The target is uroporphyrin-III C-methyltransferase from Legionella, or possibly one domain of it.

Target sequence: MRNIQLCRVYEPPSSKKGVWLLVDRLWPRGLKKEALAFDVWLKDIAPSPSLRTWFNHDPDKWVEFADKYINELKDKSELITHILEKAQNSDLVLFYAAKDKQHNHARVLKAVLESWPKRPEFKE

Starting minibinder sequence: MPRKLRVSLFNDPDAESGEPEYDVEALVTIRPDGSIDVDIELESSRPLTLEEDLALMRRLAEEAARRLPRRHRRRFLRAFRRELREDLRRR

The predicted pose of the binder on its target:
Amino acid sequence: MRNIQLCRVYEPPSSKKGVWLLVDRLWPRGLKKEALAFDVWLKDIAPSPSLRTWFNHDPDKWVEFADKYINELKDKSELITHILEKAQNSDLVLFYAAKDKQHNHARVLKAVLESWPKRPEFKE
Amino acid sequence: MPRKLRVSLFNDPDAESGEPEYDVEALVTIRPDGSIDVDIELESSRPLTLEEDLALMRRLAEEAARRLPRRHRRRFLRAFRRELREDLRRR
């Protein structure tokens, strides 16, 4: 089973191991293009702009946000399959910028990838 | 008086304007002793120049200060500048 790690872009691992994916739609502040050797900036896997705007990091909306994002990911099966093929023999590292390490979209994405094609039981 | 104030700026840029899309947030926490913490997150469609970044930070600080009671503005601005300096030093 492939290991999927979450890593904040500002706290990177000491050495590059595995496939490195940036999963934010927009580019993190202060991060130079050459600073981290992402294999892919996979902005199309991130929550839609409307979902991001609606959520606006509101903790009271977290459970509903997760459910909505999982629903968006159901329509991205080709992209998800591509990610999983890249990770068949390698670990994945999903990079994100958000300061809230518990309530961020990368945690939802990890659960979806680990359960694919089954819907994850993501409650909190 | 709020204990936490969340201030966000984001735009829907006209493609012809050349402006980057951005999404920025300041979380302002006012503690019982009156101290203020500021956390800032910013992302953009491309890396911002220093000038663009600082202009956006100025706008963010102005919006947050407008929403705060006047008695907190000086302490808020000090905390905001501290967070901005620490943020740039870490990058």
């Amino acid at each position: 089973m492939r290991n999927i790690q979450l890593c904040r872009v500002y706290e990177p691992p000491s050495s590059k191991k595995g496939v490195w994916l940036l999963v934010d739609r927009l580019w993190p502040r202060g991060l130079k293009k050459e600073a981290l050797a992402f294999d892919v900036w996979l902005k199309d896997i991130a929550p839609s702009p409307s979902l991001r705007t609606w959520f606006n990091h509101d903790p009271d909306k977290w459970v509903e946000f997760a459910d909505k994002y999982i629903n968006e990911l159901k329509d991205k099966s080709e992209l998800i399959t591509h990610i999983l093929e890249k990770a068949q023999n390698s670990d994945l590292v999903l990079f994100y910028a958000a300061k809230d390490k518990q309530h961020n979209h990368a945690r939802v994405l990890k659960a979806v990838l680990e359960s694919w094609p089954k819907r994850p039981e993501f409650k909190e | 008086m709020p204990r936490k104030l969340r201030v966000s700026l984001f735009n829907d840029p006209d493609a012809e304007s050349g402006e980057p899309e951005y999404d920025v947030e300041a979380l302002v926490t006012i503690r019982p002793d009156g101290s203020i913490d500021v956390d800032i997150e910013l992302e953009s469609s491309r890396p911002l120049t220093l000038e663009e970044d600082l202009a956006l930070m100025r706008r963010l600080a102005e919006e947050a200060a407008r929403r705060l009671p006047r008695r907190h503005r000086r302490r808020f601005l000090r905390a905001f500048r501290r967070e901005l300096r620490e943020d740039l030093r870490r990058r």

The site consists mostly of target loops, taking in Arg25 to Lys33, Asn56, His57 and Lys99, along with helical Arg52 and Thr53. All structures and binding effects here are computed by a model, not measured. Each round compares a variant with the parent, the best design so far, and every replacement is in the binder.

## Round 1

Is it worth changing glutamate 21 to leucine and glutamate 43 to phenylalanine?

Prediction: Probably not; binding falls sharply. The parent's loop residue Glu21 forms a salt bridge with target Arg25, while Glu43, on strand 3, lies against target Asp24, Leu26 and Trp27. The variant cannot be placed reliably. Losing the bridge may contribute, but neither replacement is tested alone.

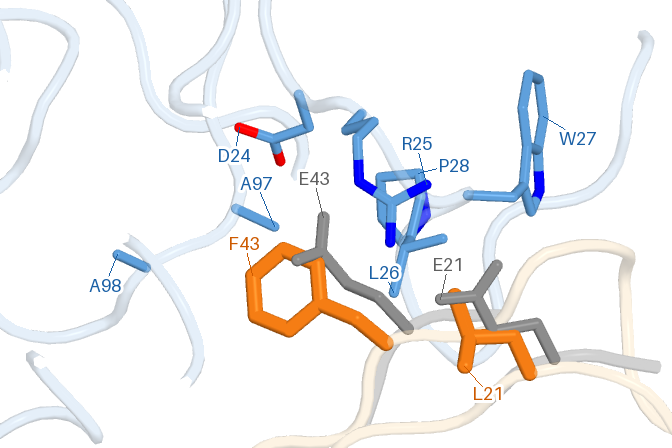
Glutamate 21 to leucine and glutamate 43 to phenylalanine near target Asp24 to Pro28, with old side chains gray, new ones orange and target residues blue. Only one of the repeated predictions is pictured each time, with dashes for its possible hydrogen bonds; the discussion ignores those that don't recur across predictions.

## Round 2

Phenylalanine 10 to glutamine with leucine 42 to glycine: good idea or bad?

Prediction: Good idea; affinity rises. On strand 3, Gly42 keeps the backbone hydrogen bond to target Arg29 but gives up leucine's packing. Binder Met57 now rests against that arginine, perhaps because glycine leaves room. On strand 1, Gln10 only grazes target Thr53, where phenylalanine packs. Both replacements carry forward.

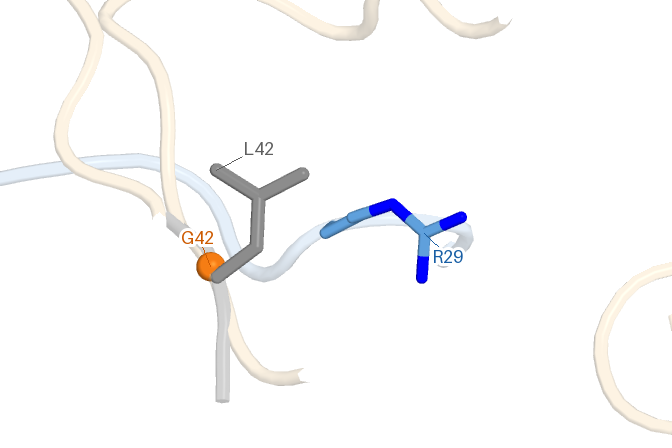
Leucine 42 to glycine beside target Arg29.

## Round 3

Is it true that aspartate 23 to isoleucine and isoleucine 40 to threonine leave binding unaffected?

Prediction: No, binding drops. Position 23, on strand 2, trades a salt bridge with target Arg52 for packing against Leu26, and binder Glu21 loses its bridge to target Arg25. New links from binder Thr40's backbone to target Lys99 and from binder Glu43 to target Arg52 apparently fail to compensate.

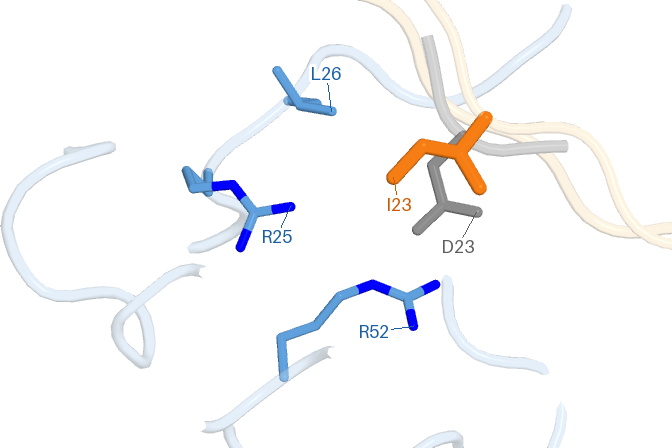
Aspartate 23 to isoleucine near target Arg25, Leu26 and Arg52.

## Round 4

Do glutamate 43 to glutamine and serine 44 to threonine make a tighter or looser binder than the parent?

Prediction: Looser. Gln43 replaces a like-charge encounter with target Asp24 with a hydrogen bond, and Thr44 retains the backbone bond to target Trp27. These contacts do not explain the loss.

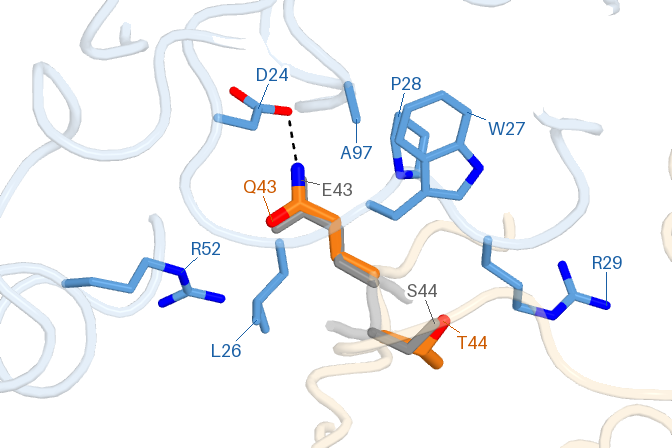
Glutamate 43 to glutamine and serine 44 to threonine near target Asp24, Leu26 and Trp27.

## Round 5

How do serine 44 to methionine and proline 47 to glutamate change binding?

Prediction: They leave it about as is, and the parent stays. Met44 keeps the backbone bond and adds packing against target Arg29. Loop position 47 exchanges contact with target Trp27 and Lys33 for a salt bridge to Lys32. Gains and losses may cancel.

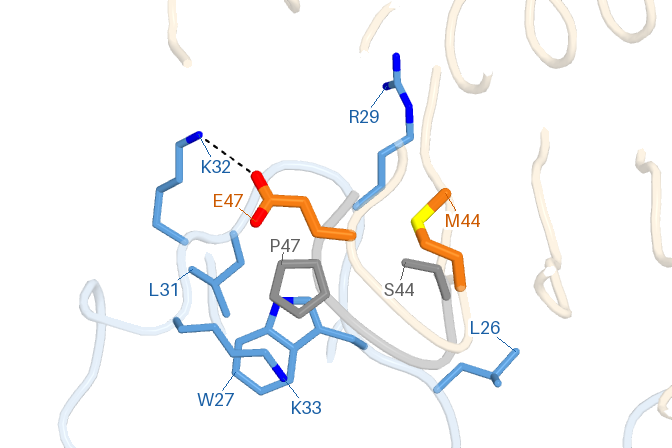
Serine 44 to methionine and proline 47 to glutamate near target Trp27, Arg29, Lys32 and Lys33.

## Round 6

With aspartate 23 to glutamate and aspartate 39 to tryptophan, does the binder become less sticky?

Prediction: Yes, far less, with no dependable bound structure. The parent's aspartates pair with target Arg52 and Lys99, respectively. Glutamate keeps the charge but lengthens the reach, while tryptophan swaps charge for bulk, so either pairing could suffer.

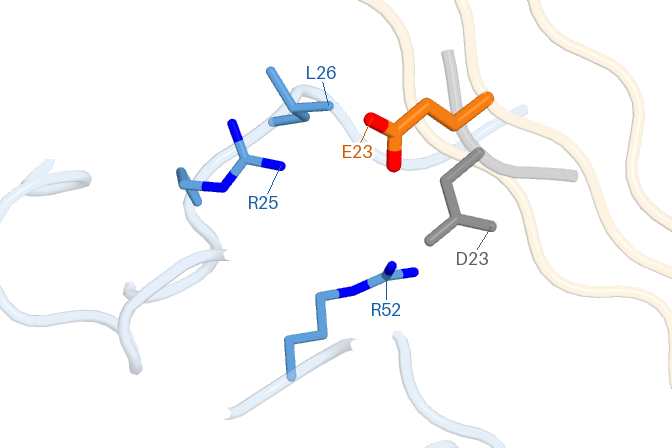
Aspartate 23 to glutamate near target Arg25, Leu26 and Arg52.

## Round 7

Are aspartate 53 to isoleucine and arginine 91 to tryptophan worth making?

Prediction: Probably not; binding falls steeply, and the binder's placement is uncertain. In the parent, Asp53 on helix 1 bridges to target Arg29, while terminal Arg91 brings a like charge near it and touches target Gly30. Losing the bridge may outweigh any relief from repulsion.

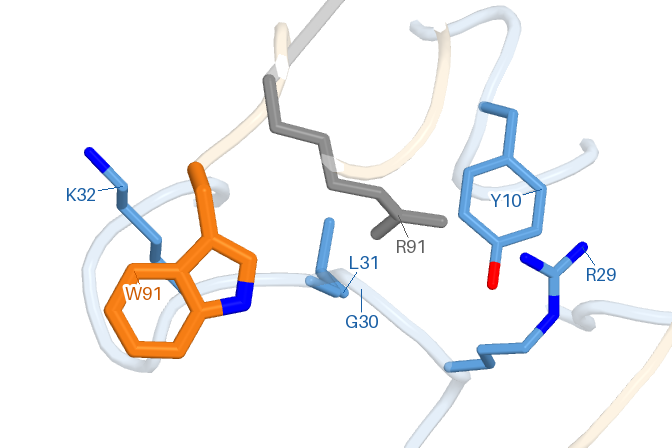
Arginine 91 to tryptophan near target Tyr10, Arg29 and Gly30.

## Round 8

Glutamate 21 to tryptophan with glutamate 43 to isoleucine: good or bad for binding?

Prediction: Bad; binding drops greatly, leaving no trustworthy contacts to inspect. As in round 1, both acids become hydrophobic. This again removes the charged partner of target Arg25, a plausible shared cause.

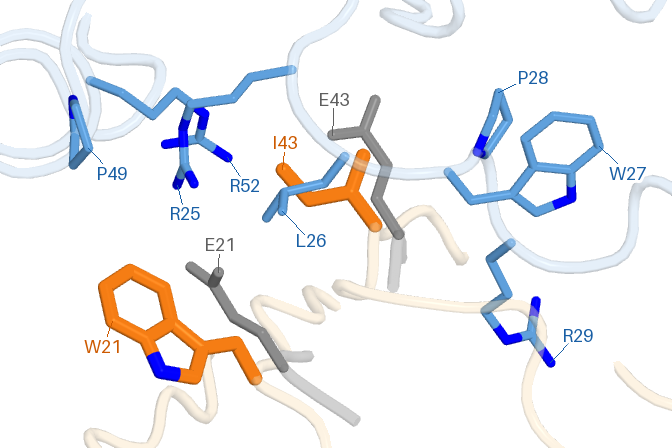
Glutamate 21 to tryptophan and glutamate 43 to isoleucine near target Arg25, Leu26 and Trp27.

## Round 9

Is binding unaffected by glycine 42 to tryptophan and serine 44 to tryptophan?

Prediction: No, it drops sharply. In the parent, these positions bond backbone to backbone with target Arg29 and Trp27. No reliable complex emerges, possibly because large rings keep the strand from approaching the target loop.

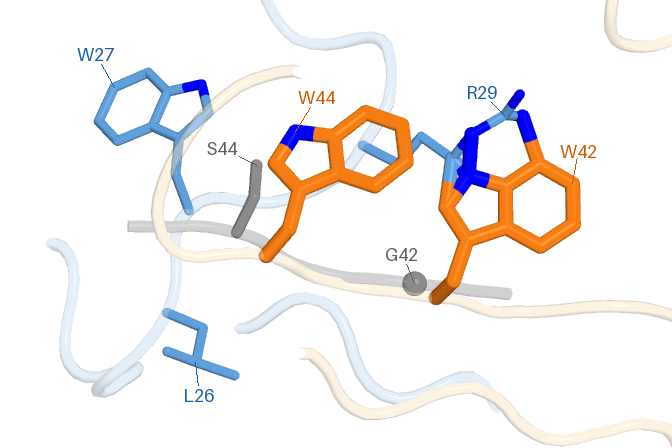
Glycine 42 to tryptophan and serine 44 to tryptophan near target Leu26, Trp27 and Arg29.

## Round 10

Is binding tighter or looser with glycine 42 to tryptophan and methionine 57 to lysine?

Prediction: Much looser, with the bound arrangement unresolved. The parent's Gly42 and helical Met57 both meet target Arg29. Tryptophan could crowd that arginine, and lysine could repel it.

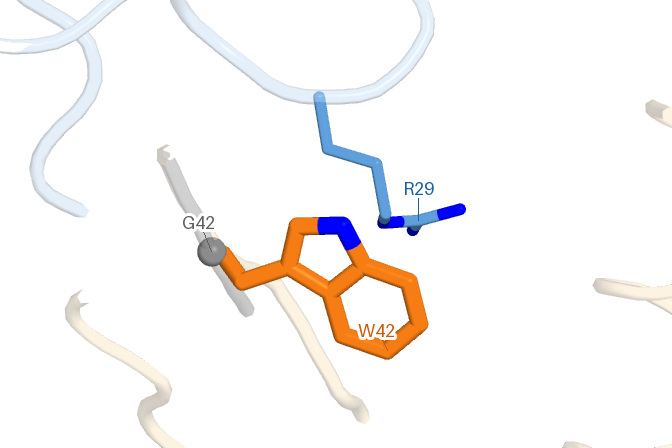
Glycine 42 to tryptophan beside target Arg29.

## Round 11

What do glycine 42 to tryptophan and arginine 46 to isoleucine do to binding?

Prediction: They erode it severely, and no convincing fit appears. The parent's loop residue Arg46 merely brushes target Trp27. Suspicion therefore falls on Trp42, common to three large losses, although it is never tested alone.

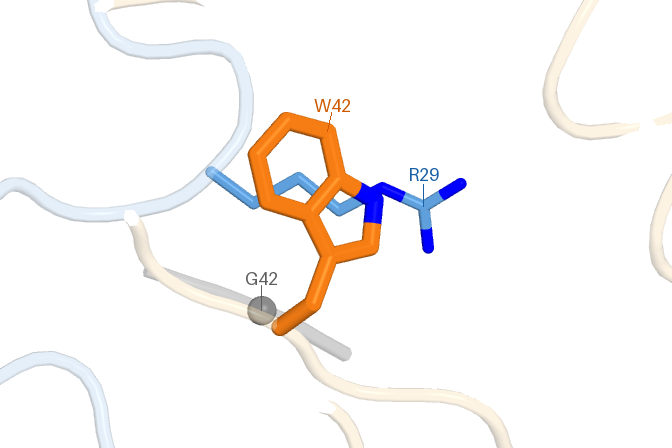
Glycine 42 to tryptophan, shown with target Arg29.

## Round 12

Do serine 44 to valine and proline 47 to glycine make the binder less sticky?

Prediction: Yes, less sticky. Val44 preserves the backbone bond, but Gly47 loses proline's packing against target Trp27 and Lys33. Unlike glutamate in round 5, glycine offers no salt bridge in exchange, and it may loosen the loop. Branching near the backbone at position 44, shared with round 4's threonine, could also matter.

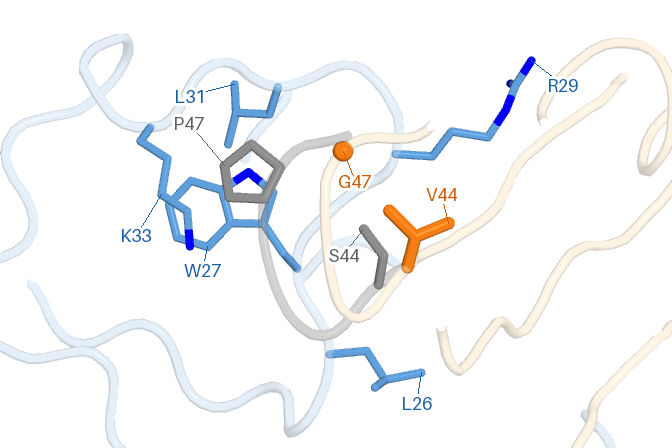
Serine 44 to valine and proline 47 to glycine near target Trp27, Arg29 and Lys33.

## Round 13

Is it worth changing glutamate 25 to phenylalanine and glutamate 43 to glutamine?

Prediction: Probably, yes; a large gain in binding is expected. On strand 2, Phe25 lays its ring against target His57, which glutamate scarcely reaches. Gln43 sheds the like charge near target Asp24 and hydrogen bonds to it and Arg52, while binder Arg6 gains contact with target Pro59. Round 4's loss with Gln43 points toward phenylalanine as the source, but Thr44 confounds that comparison. Both replacements carry forward.

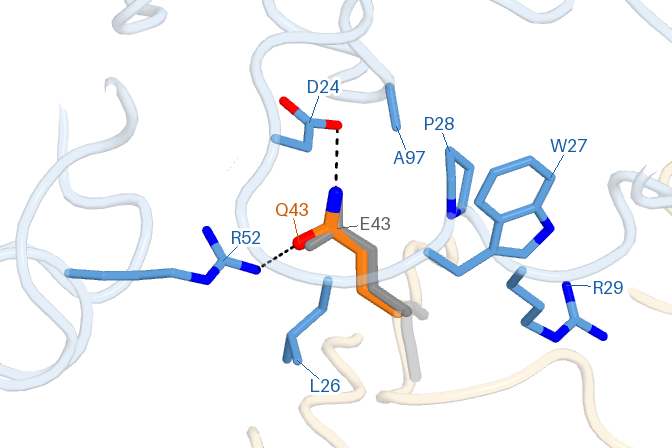
Glutamate 43 to glutamine near target Asp24, Leu26, Trp27 and Arg52.

## Round 14

Glutamate 41 to aspartate with arginine 91 to asparagine: good idea or bad?

Prediction: Bad idea; binding drops. On strand 3, the shorter Asp41 still bonds to the backbone of target Lys99 but no longer packs against it or Ala98. Asn91 keeps contact with target Gly30 and removes a like charge near Arg29, so the lost reach seems the likelier cause.

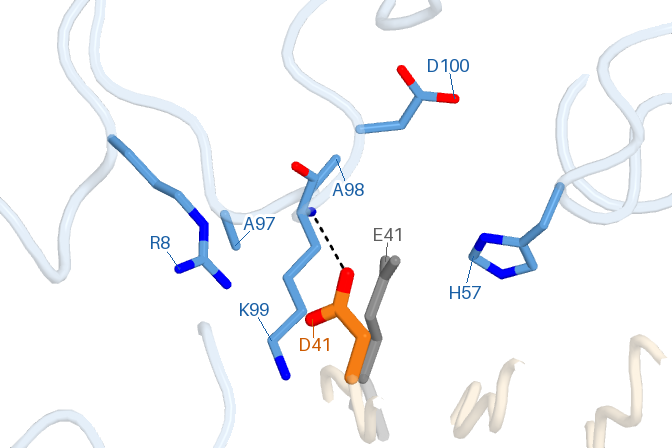
Glutamate 41 to aspartate near target Ala98 and Lys99.

## Round 15

Is it true that glutamine 10 to phenylalanine and glutamine 43 to alanine leave binding unaffected?

Prediction: No, binding rises. Restored Phe10 packs against target Thr53 in place of a hydrogen bond. Ala43 gives up glutamine's hydrogen bonds and touches only target Leu26. The ring's packing may help, or alanine may fit with less strain; the contacts do not settle it. Both replacements carry forward.

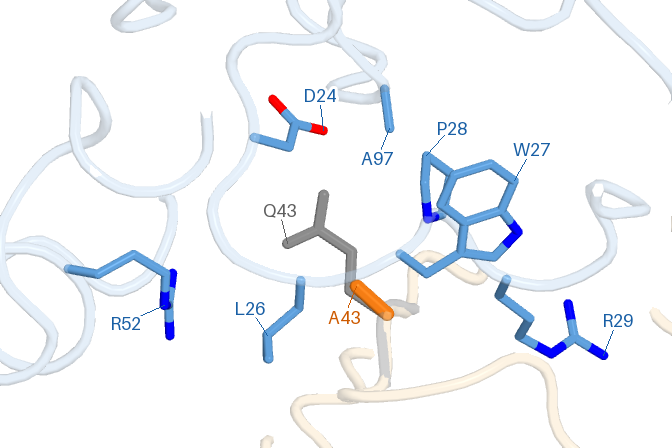
Glutamine 43 to alanine near target Asp24, Leu26, Trp27 and Arg52.

## Round 16

Relative to the parent, do arginine 6 to valine and aspartate 87 to leucine give tighter or looser binding?

Prediction: Much looser. On helix 2, Leu87 touches target Arg29 but cannot form aspartate's salt bridge. Position 6, on strand 1, makes only glancing contacts before and after, which suggests that the missing charge matters more.

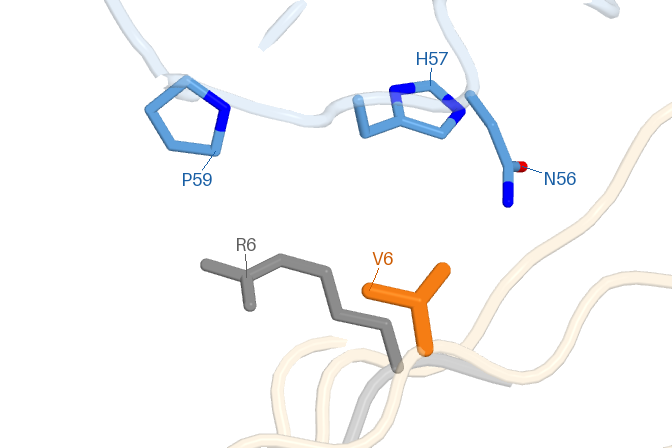
Arginine 6 to valine near target Asn56, His57 and Pro59.

## Round 17

How do serine 8 to asparagine and proline 47 to isoleucine change binding?

Prediction: They erode it greatly. Asn8 keeps the hydrogen bond to target Asn56, and Ile47 still meets target Trp27 and Lys33, so local contacts offer no explanation. Elsewhere, binder Glu21 loses its hold on target Arg25 and Leu26, suggesting a wider shift.

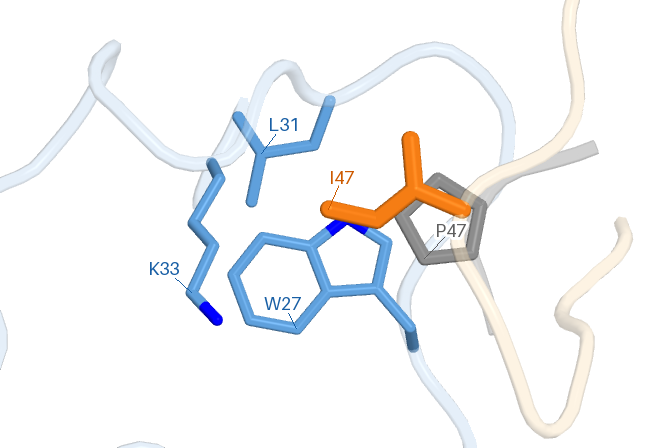
Proline 47 to isoleucine near target Trp27, Leu31 and Lys33.

## What the target wants

The best design comes from round 15 and is predicted to bind far better than the start. Its net replacements are glutamate 25 to phenylalanine, leucine 42 to glycine and glutamate 43 to alanine.

Final sequence: MPRKLRVSLFNDPDAESGEPEYDVFALVTIRPDGSIDVDIEGASSRPLTLEEDLALMRRLAEEAARRLPRRHRRRFLRAFRRELREDLRRR

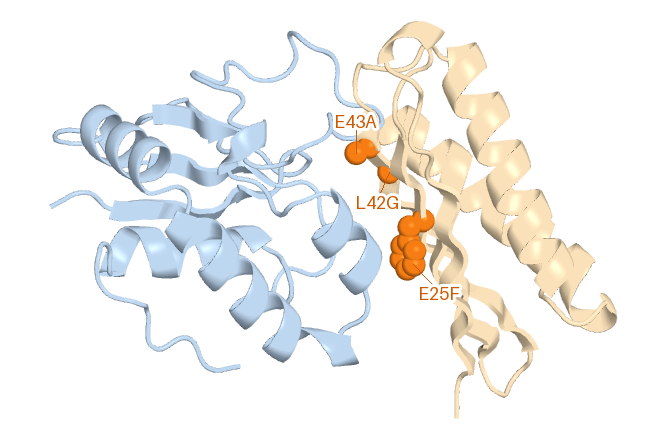
The final complex, with the target pale blue, the binder pale orange and side chains that differ from the start as orange spheres.

The predictions favor a binder strand with small residues, Gly42, Ala43 and Ser44, whose backbone pairs with target Trp27 and Arg29. Around it they favor acids facing the target's positive charges: binder Glu21 for Arg25, Asp23 for Arg52, Asp53 and Asp87 for Arg29, and Asp39 and Glu83 for Lys99, with Glu41 long enough to pack there too. The favored packing puts binder Phe10 on target Thr53, Phe25 on His57, Met57 on Arg29, and Pro47 on Trp27 and Lys33.

They disfavor hydrophobic replacements for the bridging acids, tryptophan at binder position 42, threonine or valine at 44, and glycine or isoleucine at 47. Because the replacements come in pairs, each single-position preference remains an inference.